The target is a large polyvalent protein associated domain-containing protein from Erwiniaceae.

Target sequence: MIQRSQGRQVVSHIRKDLKIEFPGVKFSVKKQSIDSISINWTNGPTEKEVRRIIVKYSSDFVEIKYIFTDRHYSDVMKRKAVEMIIRKFGRYLDGEEITLERFNKGELYHVGQVYFRHGQGVQGEIKATLENMKE

Starting nanobody, numbered sequentially along its chain: EVQLVESGGGLVQAGGSLRLSCAASGRTFSTLIMGWFRQAPGKERTFVARITVSGGSTYYADSVKGRFTISRDNAKNTVYLQMNSLKPEDTAIYYCAAKDYPPGFYPYSYWGQGTQVTVSS

Backbone model:
Amino acid sequence: MIQRSQGRQVVSHIRKDLKIEFPGVKFSVKKQSIDSISINWTNGPTEKEVRRIIVKYSSDFVEIKYIFTDRHYSDVMKRKAVEMIIRKFGRYLDGEEITLERFNKGELYHVGQVYFRHGQGVQGEIKATLENMKE
Amino acid sequence: EVQLVESGGGLVQAGGSLRLSCAASGRTFSTLIMGWFRQAPGKERTFVARITVSGGSTYYADSVKGRFTISRDNAKNTVYLQMNSLKPEDTAIYYCAAKDYPPGFYPYSYWGQGTQVTVSS
């Protein structure tokens, strides 16, 4: 077997495993390079849940050395997370309005810095909320 | 629709430094996951570094950890790769890559033309 085809076999196995474990979720599983794969999906399971399924493909004997997961969120899911944060902290914090539009633009890092030890303000708090939400 | 242009490559002696730049145009830069890949002579393209949309998380290949730093400047629509302590095995064509993930659509991948880095002994 030619070494170059190994990555395509790993991609095929990952797609099969994810379809079995999360049958209603559409995953994009693609090689980025000979040694890396990128996995993308919207909403669906958390990154932790996906990582648990694919960890077996991180073996040192396989040419694929880097497997990246990137979970994306619909506006509906993001709005829900933003509303949860507004309920907790108010629509305004530090004189700044908390909105979905500003979250989408990455404009909330400076907001609420004194309240959040992670250093990423309201932006980071909304991201953390999303990361724990399930569809 | 995204165009990527690399610059900053060249010839450098081992132990030296180079800073690569990748200017992006077209779609909104702030929605792109940016990365660097390299292709050594006679080899296939391999991963070097990536940076998330927000710039909050960076990832590096084992062979470059501690020597290379990826960063982005959203105001200038530019991603950088600072390469320190360069070794002859870092000799390669370096490619900038972007992944655009528009809402409701399948992700797109974009590549630059590449810039040559040559590290001499």

All structures and binding changes here are computed predictions, not measurements.

Q: R50Q/Y106M would impair recognition of the target. True?

A: True, predicted recognition falls sharply. In the parent sequence, R50 in CDR2 rests against target F68 and forms a salt bridge with target D70, while Y106 in CDR3 touches target S28 and hydrogen-bonds to target K30. Glutamine lacks the charge and methionine the hydroxyl, so either mutation could be responsible. The mutant cannot be placed reliably on the target, leaving its contacts unknown.

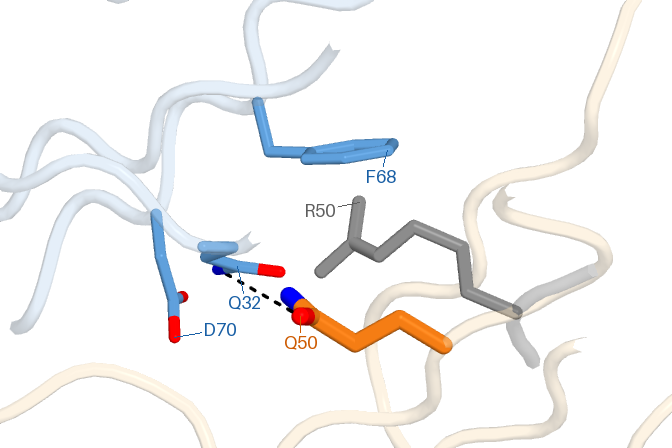
R50Q near target Q32, F68 and D70, with the old side chain gray, the new one orange and target residues blue. The close-ups each come from a single predicted structure, whose polar contacts are dashed; some don't hold up in repeat predictions, and the text doesn't count them.

Q: Is Y101K a gain or a loss for binding?

A: A predicted loss. The binder's Y101, in CDR3, lies against target strand residues N40 and H72 and hydrogen-bonds to target T42. Lysine's placement is uncertain, but a flexible, charged chain probably makes a poor substitute for a flat ring.

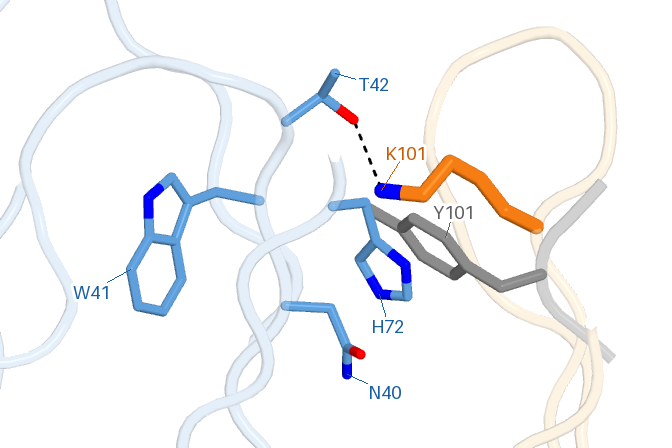
Y101K beside target N40, W41, T42 and H72.

Q: Would I33R/K99T disrupt binding?

A: Yes, modelled binding is badly disrupted. The parent's I33 in CDR1 touches target D70, and its K99 in CDR3 hydrogen-bonds to target S38. Arginine might seem a natural partner for that aspartate, yet no dependable complex emerges. It may be too bulky, or threonine too short to reach the serine.

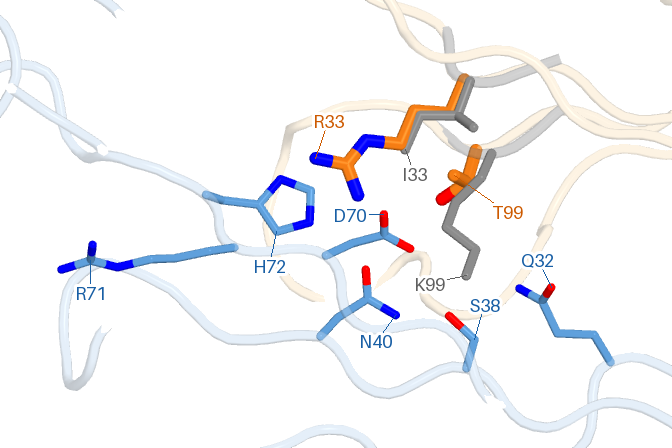
I33R/K99T among target S38, N40, D70 and H72.

Q: Can Y101D be regarded as beneficial for engaging the target?

A: No, it is predicted to be highly detrimental, with no clear binding arrangement. Aspartate is probably too small and polar to replace the ring against target N40 and H72. Since both charges fare poorly here, losing the ring is a plausible common cause.

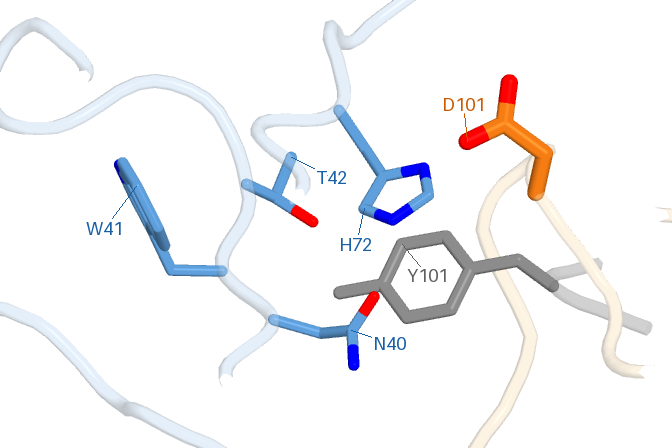
Y101D, overlaid on the parent's pose, near target N40, T42 and H72.

Q: R50Y/Y101H would weaken recognition. Is that so?

A: It is, and the predicted drop is large. Tyrosine at binder position 50 cannot keep the salt bridge to target D70, and histidine offers target N40 and H72 a smaller ring. The new contacts are unresolved, and the two effects cannot be separated.

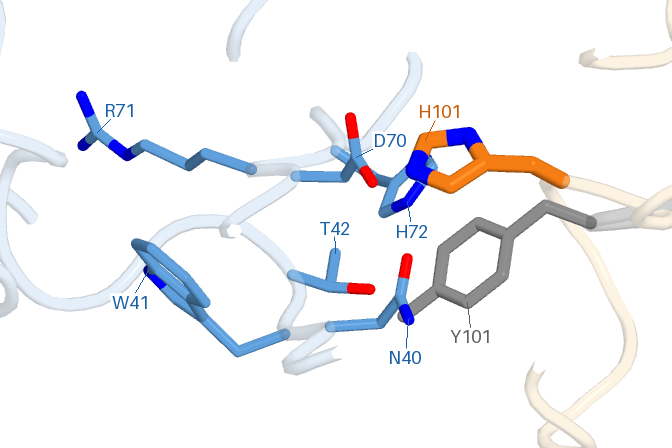
Y101H, overlaid on the parent's pose, with target N40, T42, D70 and H72.

Q: Would you call K99L/Y101H a gain or a loss?

A: A heavy loss, by the prediction. Leucine's side chain cannot make lysine's hydrogen bond to target S38, and histidine may not reach target T42 as tyrosine does. Without a trustworthy structure for the mutant, both explanations remain inferences.

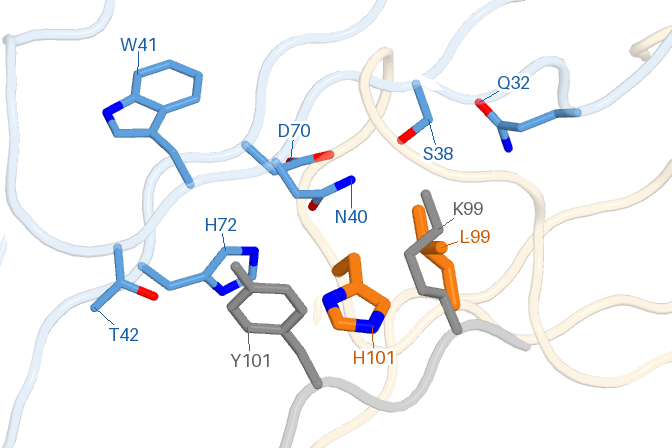
K99L/Y101H, superimposed on the parent's pose, near target S38, N40, T42 and H72.

Q: Would I33R/Y101Q disturb binding to the target?

A: Yes, computed binding suffers greatly, and the mutant's position is in doubt. The mutations replace a compact hydrophobic group beside target D70 and an aromatic ring beside target H72. Flexible, polar side chains may fit less snugly at either spot.

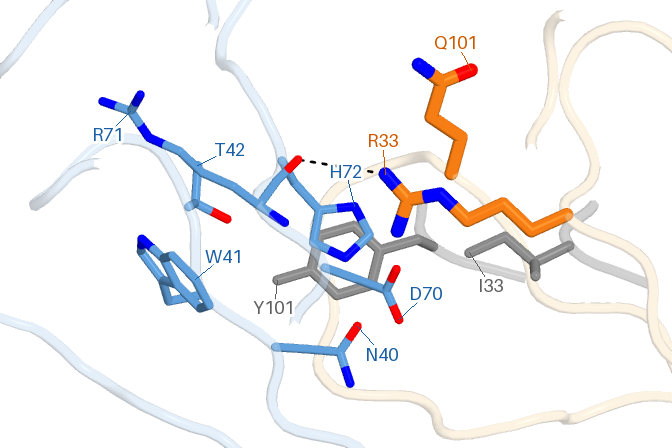
I33R/Y101Q beside target N40, T42, D70 and H72.

Q: Can G56R/Y101W be considered beneficial?

A: Yes, it is predicted to improve binding. The binder's G56 in CDR2 has no consistent contact, whereas arginine reaches target loop residues Y109 and Q120. Tryptophan keeps tyrosine's contacts with target N40, H72 and T42, including the hydrogen bond, and also spreads onto target S28 and W41. A broader ring that can still donate a hydrogen bond seems to suit these strands, although either mutation could supply the gain. Both enter the parent sequence.

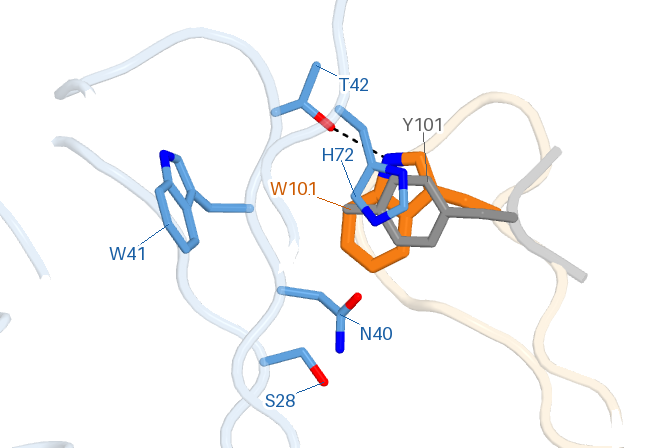
Y101W among target S28, N40, W41, T42 and H72.

Q: Y59K/W101H would impair recognition. True?

A: True, predicted recognition is far poorer, with no convincing placement. The binder's Y59 in CDR2 leans on target F68, and lysine removes that aromatic pairing. Histidine, meanwhile, probably covers much less of the target's strands than tryptophan does.

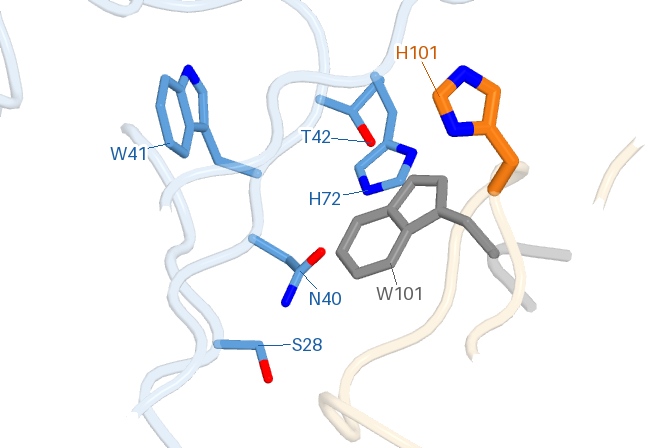
W101H, overlaid on the parent's pose, near target S28, W41, T42 and H72.

Q: Does I33E/Y106L come out as a gain or a loss?

A: A large predicted loss. Glutamate would put a negative charge where the binder's I33 meets target D70, inviting repulsion. Leucine gives up the hydroxyl of binder Y106, a residue that in this parent touches and hydrogen-bonds to target K26. The modelled complex is too uncertain to confirm either cause.

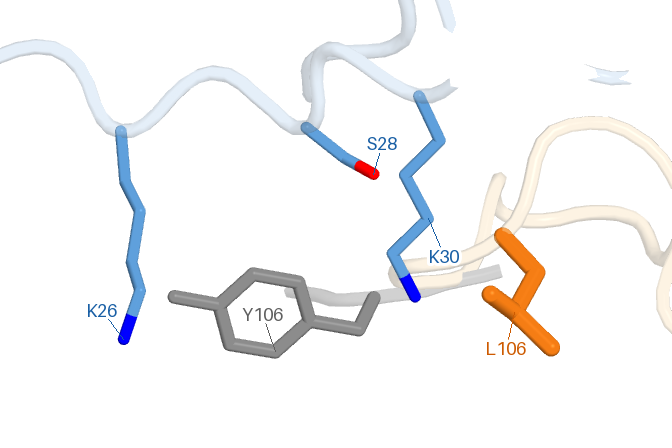
Y106L, superimposed on the parent's pose, beside target K26, S28 and K30.

Q: Would R56G/F105L disrupt binding?

A: Yes, binding is expected to weaken. Going back to glycine removes the contacts with target Y109 and Q120. In CDR3, the binder's F105 rests on target K26, while leucine only grazes target S28 and W41. Both sites lose packing, so the result fits a useful role for the arginine without proving it.

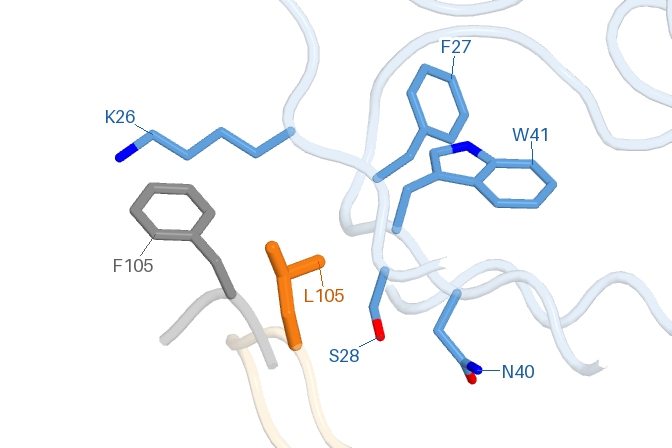
F105L near target K26, S28 and W41.

Q: Is Y59R beneficial for engaging the target?

A: Yes, modelled binding improves. Arginine lies against target F68 as tyrosine does, but it also brings its positive charge close to target R51, in a helix. That would normally be unfavorable, so the contacts do not explain the gain. Y59R joins the parent sequence.

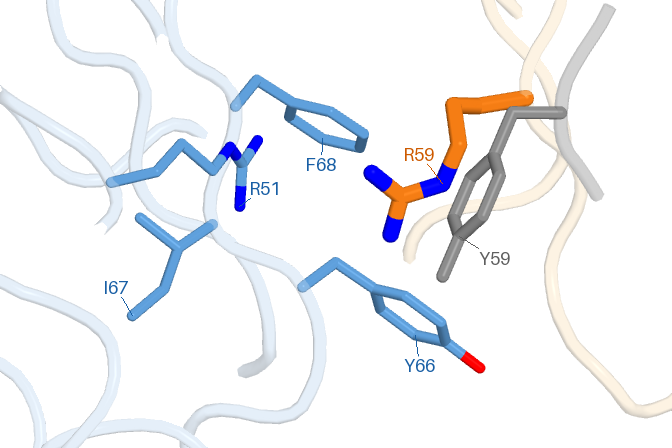
Y59R beside target R51, Y66 and F68.

Q: S54D/P107L would impair recognition. Is that true?

A: Not true; recognition is predicted to improve. The binder's S54 in CDR2 only brushes target Y109 and K127, whereas aspartate hydrogen-bonds to the tyrosine and forms a salt bridge with the lysine, which sits in a helix. In CDR3, leucine retains proline's backbone hydrogen bond to target K30, and its packing moves from target S28 to K30. The new charge pair is a tempting explanation, but neither mutation is tested alone. Both are carried forward.

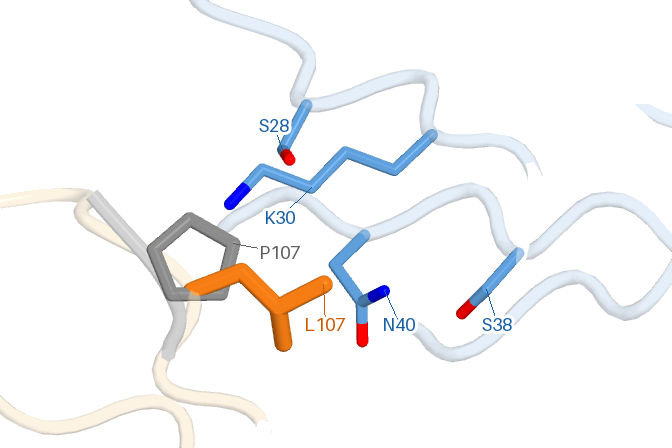
P107L near target S28, K30, S38 and N40.

Q: In your view, is D54P/R59Y a gain or a loss?

A: A steep loss in computed binding, leaving no credible arrangement to inspect. Proline cannot reproduce aspartate's polar bonds to target Y109 and K127, and it may distort CDR2. R59Y also undoes an earlier gain beside target F68, so both mutations may contribute.

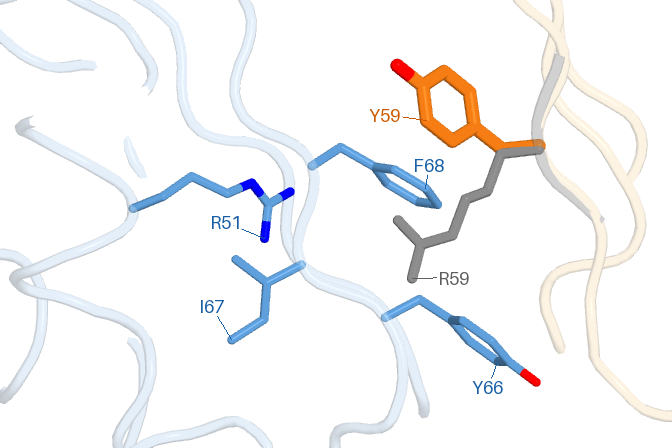
R59Y, overlaid on the parent's pose, with target R51, Y66 and F68.

Q: Would I33N/W101N disrupt binding to the target?

A: Yes, severely, according to the prediction. Small, polar asparagines replace the isoleucine against target D70 and the tryptophan spanning target S28, N40, W41 and H72. Where they would settle is unclear, but lost packing surface is a likely cause.

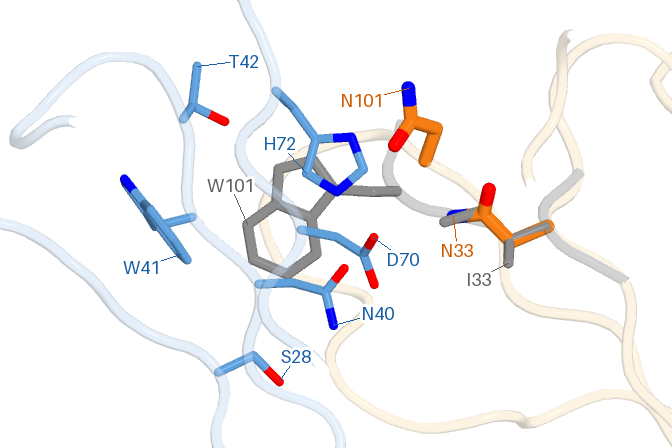
I33N/W101N, superimposed on the parent's pose, near target N40, W41, D70 and H72.

Q: Can D54Y be regarded as beneficial?

A: No, predicted binding is about the same. Tyrosine gives up the salt bridge to target K127, but it settles against target F103 and N104 and makes a backbone hydrogen bond with target Y109. Nearby, the binder's R56 loses the hydrogen bond it makes to target Y109 in the parent. New packing may offset the lost polar bonds, and the parent sequence keeps D54.

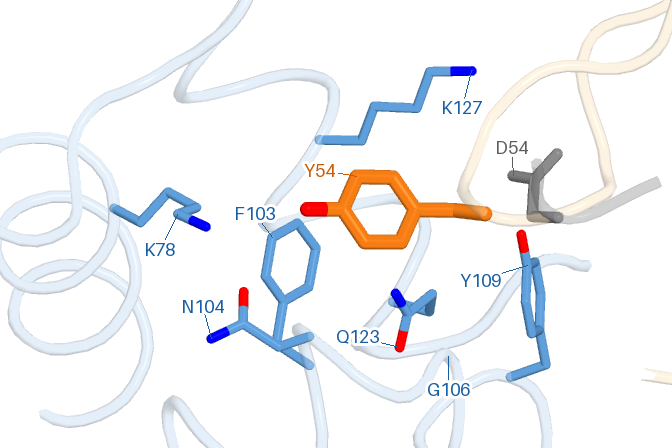
D54Y among target F103, N104, Y109 and K127.

The best design overall carries S54D/G56R/Y59R/Y101W/P107L. Its interface is modelled with confidence, and its predicted binding is far better than that of the starting nanobody.

Final sequence: EVQLVESGGGLVQAGGSLRLSCAASGRTFSTLIMGWFRQAPGKERTFVARITVDGRSTRYADSVKGRFTISRDNAKNTVYLQMNSLKPEDTAIYYCAAKDWPPGFYLYSYWGQGTQVTVSS

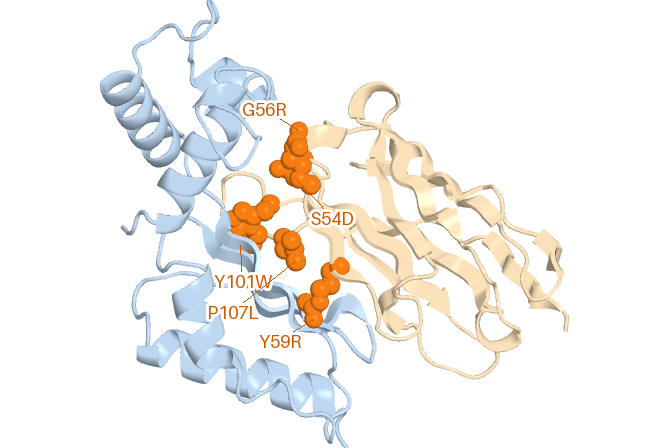
The whole final complex, with the target pale blue, the binder pale orange and the side chains of S54D/G56R/Y59R/Y101W/P107L as orange spheres.

Against this target, the predictions favor a large aromatic side chain that can hydrogen-bond at binder position 101, covering the strands around target N40, T42 and H72. Tyrosine serves, and the best design uses tryptophan. They also favor keeping the binder's I33, R50 and K99 around target D70, where in the final complex the isoleucine packs and the basic residues form salt bridges. The evidence for those positions comes only from paired mutations.

In CDR2, the predictions prefer arginine to tyrosine at position 59, beside target F68. They also support reaching target Y109 with arginine at 56 and aspartate at 54, though each arrives with another mutation, and tyrosine does about as well at 54. In CDR3, the binder's L107 holds target K30, and its F105 ends up against target T42.

The framework carries the rest of the modelled interface. Binder F37 and E44 through F47 meet target Q32 through D35, while binder F47, A61 and D62 meet target Y66. These positions are never varied, so their preferences are unknown.

The clearest thing to avoid is lysine or aspartate at binder position 101. With less certainty, the predictions also disfavor histidine or an amide there, polar or charged residues at 33, loss of the positive charge at 50 or 99, proline at 54, and methionine or leucine in place of the binder's Y106.